Researcher: The target is a putative ester cyclase from Paraburkholderia: MTSGTDEVAAREAVEGFYRAFEQKSVELLAKVVTPDWQYIPEPRGATHGPGQMVQVFHDIATALPDMKVEILDLLVHGDRIGVRAEISGTQTGKLLGIDASSKHVKFAIHSFHQMRGNLIEKTWHLEDWLSLFRQLGQLPKMLERP

The starting design is this minibinder: GEKSLFVTDEELKELVELYEESDKSPSEIPENFLKKKGFDENNPFNFYAYKQLIKQIIYIYKFFFRR

Computed backbone of the complex, before any changes:
């Protein structure tokens, strides 16, 4: 197997991964991840695999039905892929316990993906929750500055 | 109903003091705080996001608002 063929397939799998998040579709996610896929940190009580995202995707669909994920940077090194991306959407439903605000939100997500063949076996994810909570007016007052 | 997380200025100062006393792991302090406020792991998306948020605001307060 060649690095070039693996790189193209890996990029396609990662693109499909974020499309599955936009569509809130475990079925689409299952096409690009392994059956034992780990989302790290893991949702509590979930088994490994794409099925662990059922409730997460339902919650996202409620909060940000128009969510978009824009990949800003995608770096491939062997079987590891680093992604810098941006989530945007309009909060028309409850998000993280915060009642619908109709505010447009935009925040960064960073991830690393570990490939197994042409499928994602692990995703380490980090979201800029600070930025999101600031946009929704939910930070402690001492962290807000003129 | 599901409630939102809000951390007061006083709670943030207390969290930073607990973090600096260091008899617990970095992840244990946010988890204990959330449980005391009545959150639990039954909503795994919210609980995960809240843990990350608390870590971020502890860091910002500690390194930018204290000596």
């Amino acid at each position: 197997m060649t690095s070039g063929t693996d790189e193209v397939a890996a990029r396609e799998a990662v693109e499909g991964f974020y499309r599955a998040f936009e569509q809130k579709s475990v079925e689409l996610l299952a096409k690009v991840v392994t059956p034992d896929w780990q989302y790290i940190p893991e949702p509590r009580g979930a088994t490994h695999g794409p099925g662990q995202m059922v409730q997460v995707f339902h919650d996202i669909a409620t909060a940000l039905p128009d969510m978009k994920v824009e990949i800003l940077d995608l770096l491939v090194h062997g079987d590891r892929i680093g992604v810098r991306a941006e989530i945007s959407g309009t909060q028309t439903g409850k998000l993280l316990g915060i009642d619908a605000s109709s505010k447009h939100v935009k925040f960064a997500i960073h991830s690393f993906h570990q490939m197994r063949g042409n499928l994602i076996e692990k995703t380490w994810h980090l979201e800029d929750w600070l930025s999101l909570f600031r946009q929704l007016g939910q930070l402690p007052k001492m962290l807000e500055r003129p | 109903g599901e409630k939102s997380l809000f951390v007061t200025d006083e709670e943030l100062k207390e969290l930073v003091e607990l973090y600096e006393e260091s008899d617990k792991s970095p992840s244990e302090i946010p988890e204990n705080f959330l449980k005391k406020k009545g959150f639990d792991e039954n909503n795994p998306f919210n609980f995960y996001a809240y843990k990350q948020l608390i870590k971020q605001i502890i860091y910002i307060y500690k390194f930018f608002f204290r000596r």

How does it sit?

Modeller: The structures are computed rather than measured, and so is every verdict on whether an edit strengthens, weakens or preserves binding. The binder's third helix lies along a hydrophobic surface formed by target L96, W129, L130, F133, L139 and L143, with its beginning near the target's P41 to R44 loop. The binder's first helix meets target P140 to L143, and its N-terminal loop reaches target G97, I98 and Q138. This is our working design until a mutant surpasses it.

Researcher: What does L53I do, in the binder's third helix?

Modeller: Computed binding stays about the same. Leucine touches target W129, L130 and F133. Isoleucine keeps W129 and F133 but misses L130, and binder Q56 loses its hydrogen bond to that residue's backbone. A similarly sized hydrophobic side chain seems to serve here, but the working design keeps leucine.

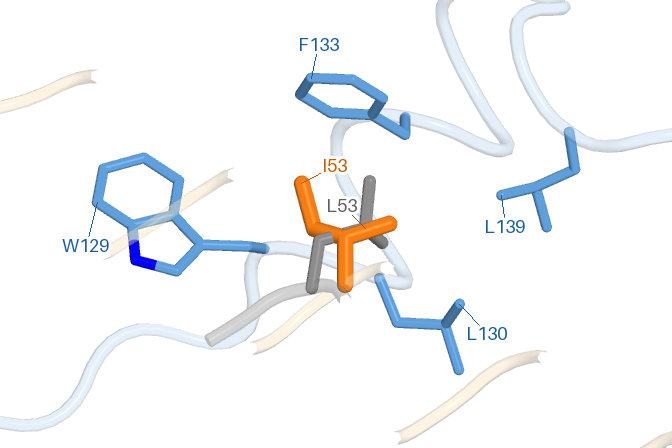
L53I beside target W129, L130, F133 and L139, with the old side chain gray, the new one orange and target residues blue. Each close-up shows one of several predicted models, with close polar atoms joined by dashes; the description keeps to bonds found in a majority of the models.

Researcher: What about F6E, D9N and N43T together?

Modeller: Computed binding goes down, and with no reliable pose the mutant is set aside. In the working design, F6 in the N-terminal loop rests on target Q138, first-helix D9 hydrogen-bonds to the backbone of target K141 and M142, and loop residue N43 only grazes target D59. Losing the ring or the aspartate's charge could matter, but the effects cannot be separated.

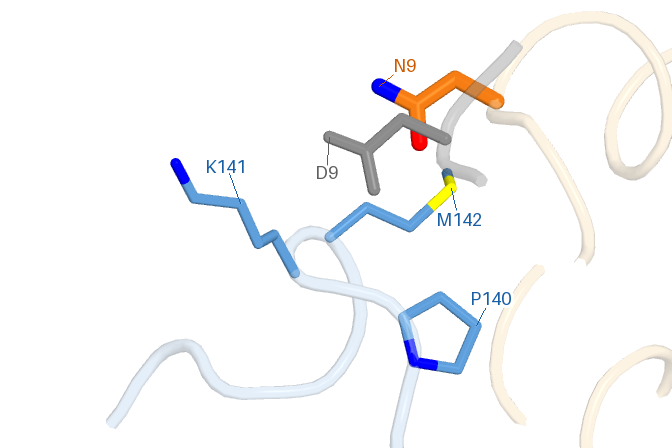
D9N near target P140, K141 and M142.

Researcher: And L53F?

Modeller: The calculation favors it. Phenylalanine gives up target W129, keeps L130 and F133, and reaches Q138 and L139, while binder I60 gains contact with target L143. The larger ring probably fills this hydrophobic space more completely. F53 joins the working design.

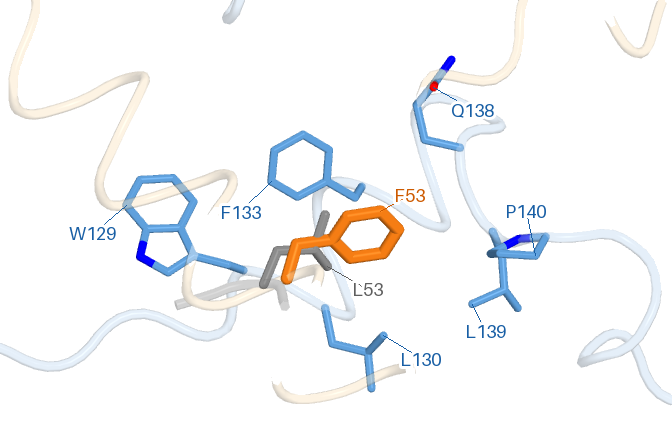
L53F among target W129, L130, F133, Q138, L139 and P140.

Researcher: How do E31D and F45L fare?

Modeller: Predicted binding is essentially unchanged. Shortening E31, in the second helix, removes a salt bridge to target R44. Near the start of the third helix, F45 touches just target V56 in the working design, whereas leucine also meets L96 and W129. The loss and gain may cancel, and neither edit is kept.

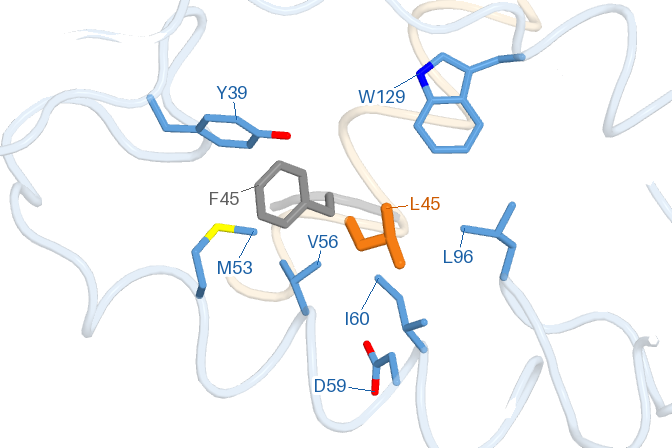
F45L with target residues including Y39, V56, L96 and W129.

Researcher: What happens with P44K and N46K, at the start of the third helix?

Modeller: This mutant is predicted to bind more tightly. Where proline rested on target P43, K44 lies against target E42 and G45, and the backbones of binder K44 and F45 both hydrogen-bond to that of target P43. K46 touches target L96, as asparagine did. Binder E41 loses a salt bridge to target R44, and binder F45 and Y48 let go of target V56 and H125, respectively.

Replacing proline frees a backbone NH and puts a positive charge near a glutamate, which may explain the gain, though neither edit is tested alone. Both are carried forward.

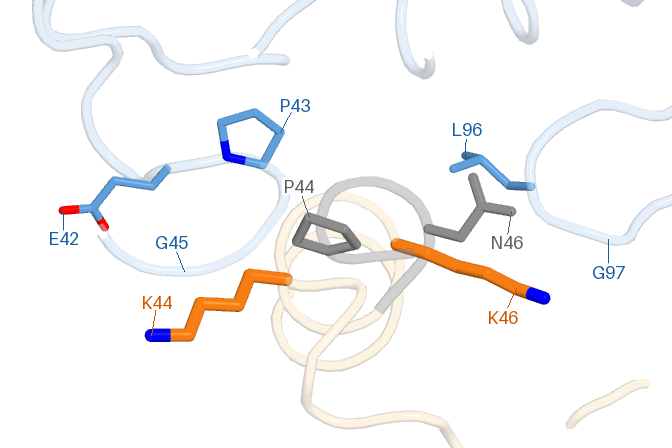
P44K and N46K near target E42, P43, G45, L96 and G97.

Researcher: Suppose the third helix takes A49P and F53I.

Modeller: Computed binding falls sharply, and no dependable pose emerges. Binder A49 normally nestles against target L96, W129 and F133. Proline could distort the helix there, while isoleucine removes the ring that reaches target Q138 and L139. Either could be responsible, and the working design stands.

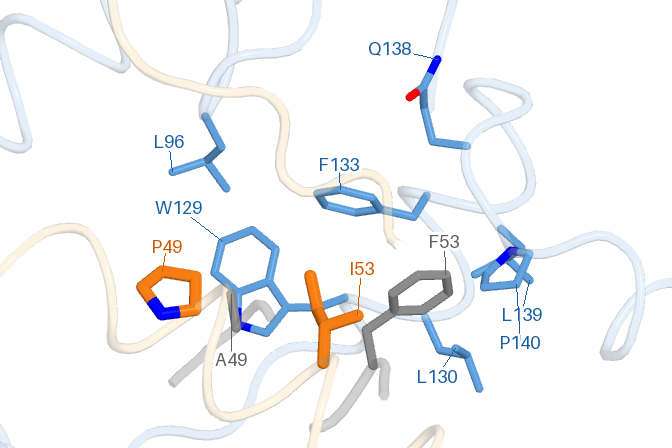
F53I and A49P with target L96, W129, L130, F133 and Q138 to P140.

Researcher: What of L5A, D40S, A49N and Y50R?

Modeller: They are computed to be strongly unfavorable, leaving the pose uncertain, and are dropped. In the binder's loops, L5 had touched target Q138 and P140, and D40 had paired with target R44. In the third helix, A49 and Y50 had both lain against target L96 and F133. Polar or charged replacements plausibly suit that greasy patch poorly, but the other edits may contribute.

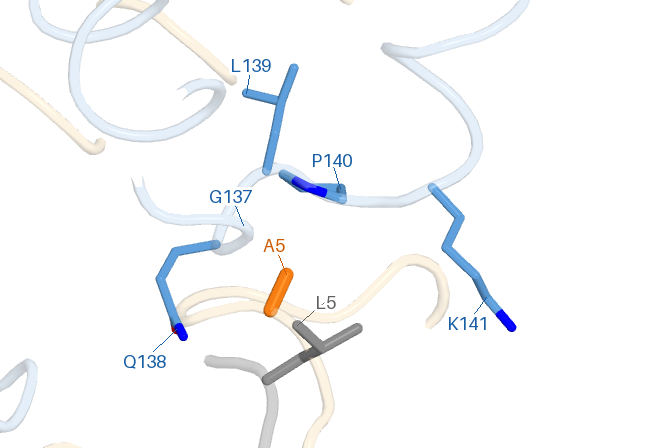
L5A beside target G137 to K141.

Researcher: What does F53L do on its own?

Modeller: The mutant is predicted to bind much more weakly, with no trustworthy pose, so F53 stays. The edit removes the ring lying against target L130, F133, Q138 and L139. Yet the starting design has leucine here and does dock. Dependence on phenylalanine may have grown with the lysines at binder positions 44 and 46, but the contacts don't explain the size of the drop.

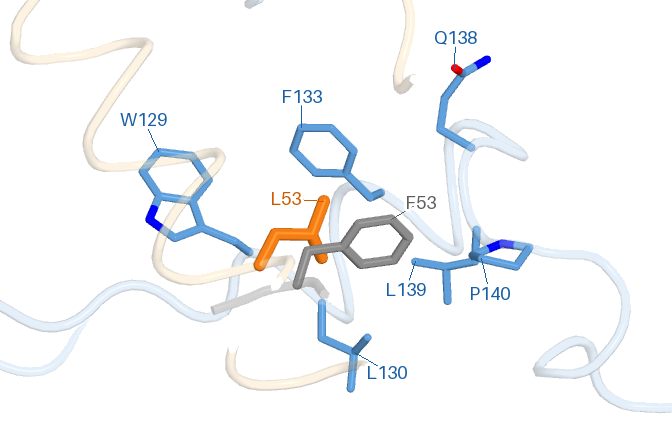
F53L among target W129, L130, F133, Q138, L139 and P140.

Researcher: And E2D, in the N-terminal loop?

Modeller: Computed binding goes up. Glutamate has no lasting target contact in the working design, while aspartate touches target K94. Binder S4 gains contact with target G97 and I98, including a hydrogen bond to the G97 backbone. In exchange, binder L5 loses its contact with target Q138, F6 its hydrogen bond to that residue, and A49 its contact with target F133. The shorter acid may settle the loop near the lysine, though no salt bridge appears. We keep D2.

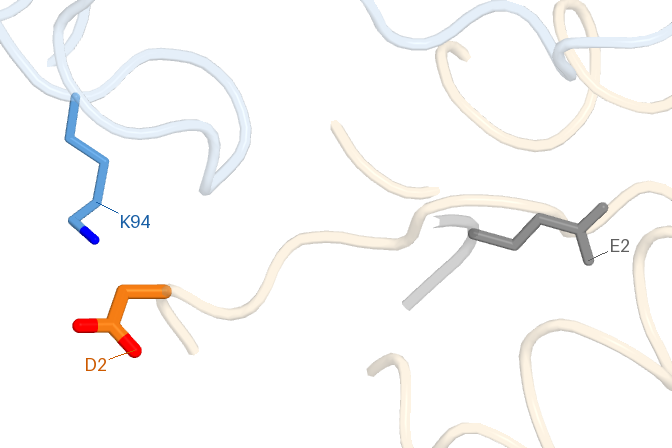
E2D near target K94, with the old binder laid onto the new pose.

Researcher: How about F6D in the same loop?

Modeller: The calculation strongly disfavors it, so F6 remains. Phenylalanine lies against target Q138 and L139, whereas aspartate makes no sustained contact. Elsewhere, binder S4 swaps one hydrogen bond to target G97 for another, and binder A49 regains target F133. A small charged group apparently cannot replace the ring's packing, which also fits the earlier mutant containing F6E.

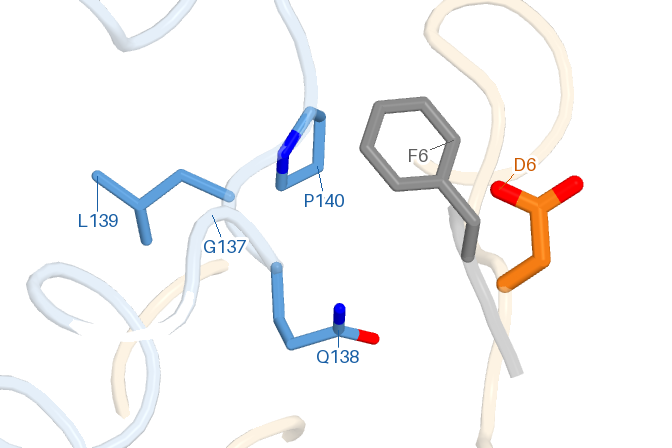
F6D beside target G137, Q138, L139 and P140.

Researcher: What comes of L5F, N43R, F53L and F65G?

Modeller: Computed binding drops steeply, with no credible pose, and none is adopted. Of the original loop residues, L5 only brushes target Q138, while N43 hydrogen-bonds to target R44, which might repel an arginine. In the third helix, glycine removes F65's packing against target L143. F53L was already very unfavorable alone, so this says little about its companions.

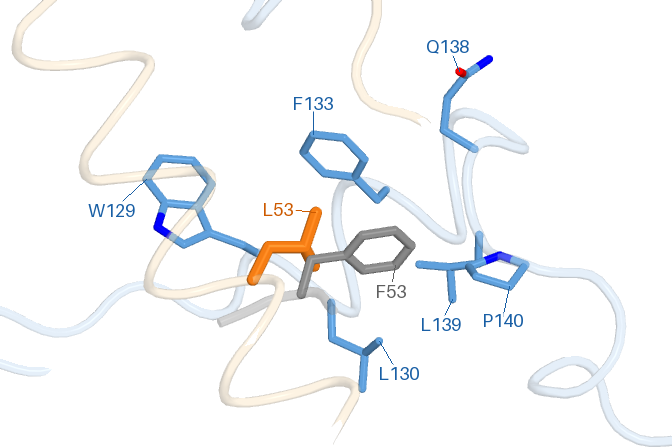
F53L with target W129, L130, F133 and Q138 to P140.

Researcher: And D40P, N43F, Y48F and A49I?

Modeller: Much weaker binding is predicted, and the mutant cannot be placed with confidence. It is discarded. The loop edits remove D40's glancing contact and N43's hydrogen bond with target R44. In the third helix, Y48 had rested on target P41, and A49 on target L96 and W129. Isoleucine may crowd the space alanine fits, though that effect is not isolated.

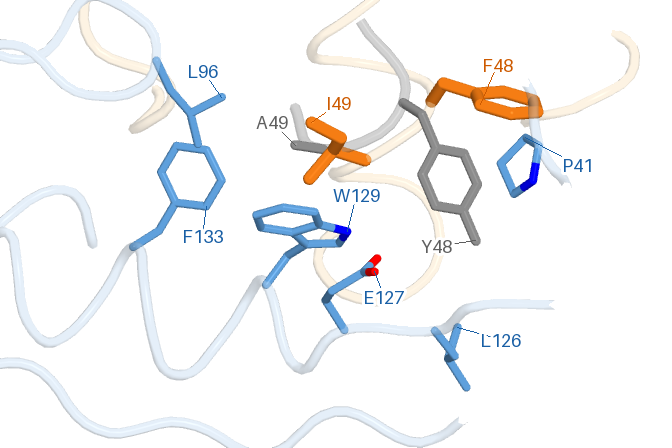
Y48F and A49I near target P41, L96, E127, W129 and F133, with the mutant laid onto the earlier design's pose.

Researcher: What about L12F, N43H, A49S and Y61K?

Modeller: This combination is heavily disfavored by the calculation and yields no convincing pose, so the working design is unchanged. First-helix L12 and third-helix Y61 normally share target M142 and L143. A bulkier residue at 12 or a charge at 61 could upset that hydrophobic cluster. The mutant also alters the binder's N43, partner to target R44, and makes position 49 polar beside target L96 and W129, so the cause is unresolved.

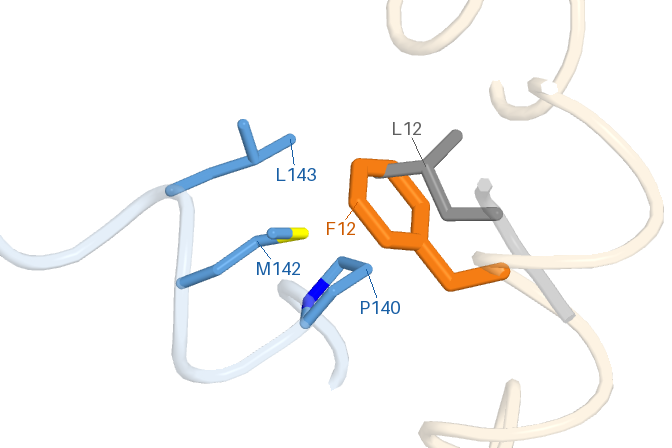
L12F near target P140, M142 and L143, with the mutant laid onto the earlier design's pose.

Researcher: What does Y50K do in the third helix?

Modeller: Computed binding goes down a long way, and Y50 is retained. Like tyrosine, lysine hydrogen-bonds to the backbone of target L96 and touches L96 and F133. Binder S4 leaves target G97 and I98, while binder L5 and F6 recover contacts with target Q138. These shifts hardly account for so large a loss. Perhaps a flexible, charged chain covers the hydrophobic patch less well than a ring.

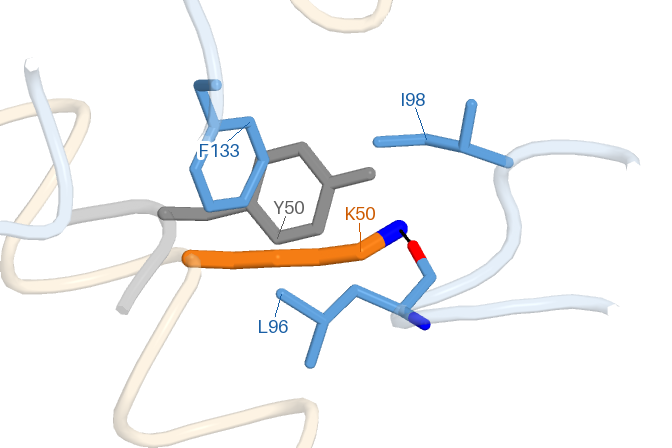
Y50K beside target L96, I98 and F133.

Researcher: How do G1S, P30A and F45L fare?

Modeller: They are computed to be favorable, and all enter the working design. Neither the N-terminal residue nor second-helix position 30 steadily touches the target, before or after. L45 keeps phenylalanine's contact and backbone hydrogen bond with target P43, but trades L96 and W129 for V56. Binder S4 leaves target G97 and I98, binder L5 and F6 regain contacts with target Q138, and binder A49 meets target F133. F45L brought no gain alongside E31D, so it cannot take sole credit. The other edits might act through the binder's own conformation.

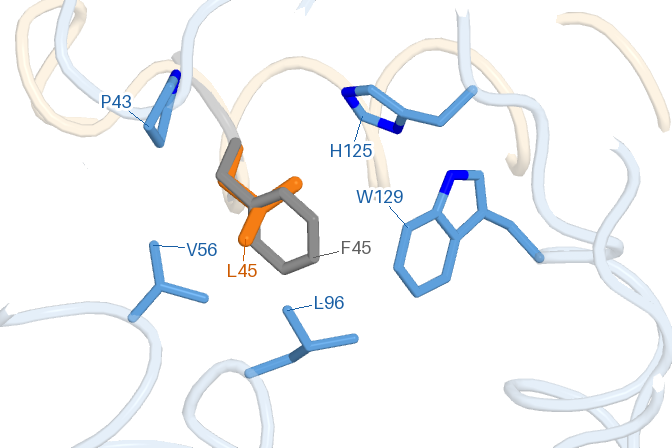
F45L among target P43, V56, L96, H125 and W129.

Researcher: What happens with K13I, K24L, N43D and F65Y?

Modeller: Predicted binding goes up, and these edits are kept. First-helix I13 touches target M142 as lysine did, and loop position 24 still makes no lasting contact. Where N43 only skimmed target P43 and R44, aspartate forms a salt bridge with R44. In the third helix, Y65 keeps phenylalanine's contact with target L143, reaches R145 and hydrogen-bonds to the backbone of both.

Binder D2 and S4 regain target K94 and G97, while binder L5 and F6 give up their recovered contacts with target Q138, and binder L45 loses its hydrogen bond to target P43. The new charge pair and hydroxyl are plausible sources of the gain, but neither is isolated.

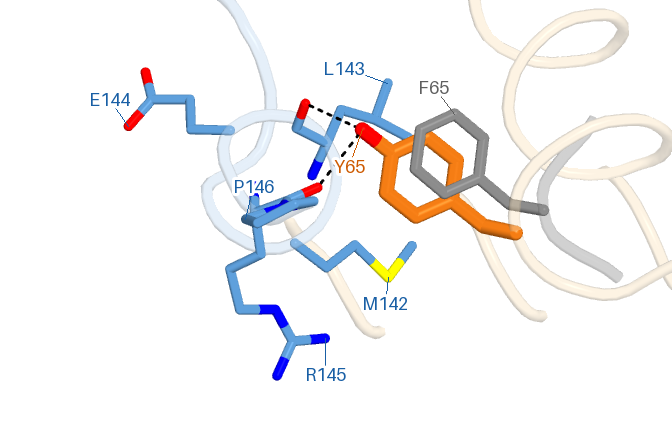
F65Y beside target M142 to P146.

Researcher: Which design comes out best overall?

Modeller: That last mutant has a confidently modelled interface and is predicted to bind far more tightly than the start: SDKSLFVTDEELIELVELYEESDLSPSEIAENFLKKKGFDENDKLKFYAYKQFIKQIIYIYKFFYRR

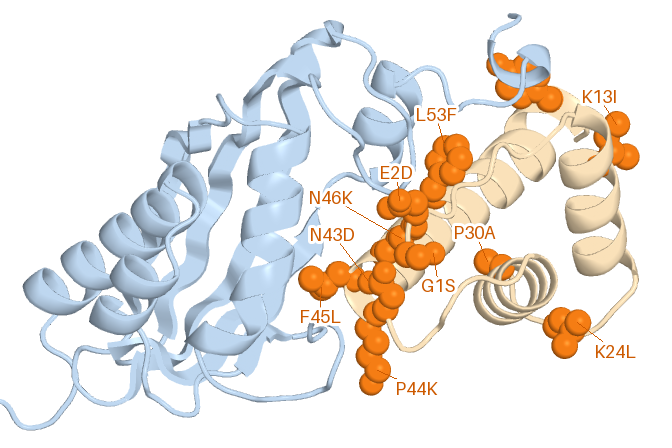
The final complex, with the target pale blue, the binder pale orange and side chains that differ from the start as orange spheres.

Researcher: So what does this target want from a binder?

Modeller: The predictions favor a hydrophobic helix face with aromatic anchors. The clearest evidence is for binder F53 against target L130, F133 and L139, binder Y50 against target L96 and F133, and binder F6 against target Q138 and L139. Binder L12, I57, I60 and Y61 cover the target's P140 to L143 stretch, and a small alanine at binder position 49 fits against target L96 and W129.

Around that core, the predictions favor complementary polar groups: binder D2 near target K94 and, on evidence from combined edits, binder D43 pairing with target R44, binder K44 with target E42, and binder Y65 bonding to the target backbone.

They argue against shrinking F53 or replacing the rings at binder positions 6 and 50 with charges. Proline, polar or bulkier residues at binder position 49 also look risky, although each appears only alongside other edits.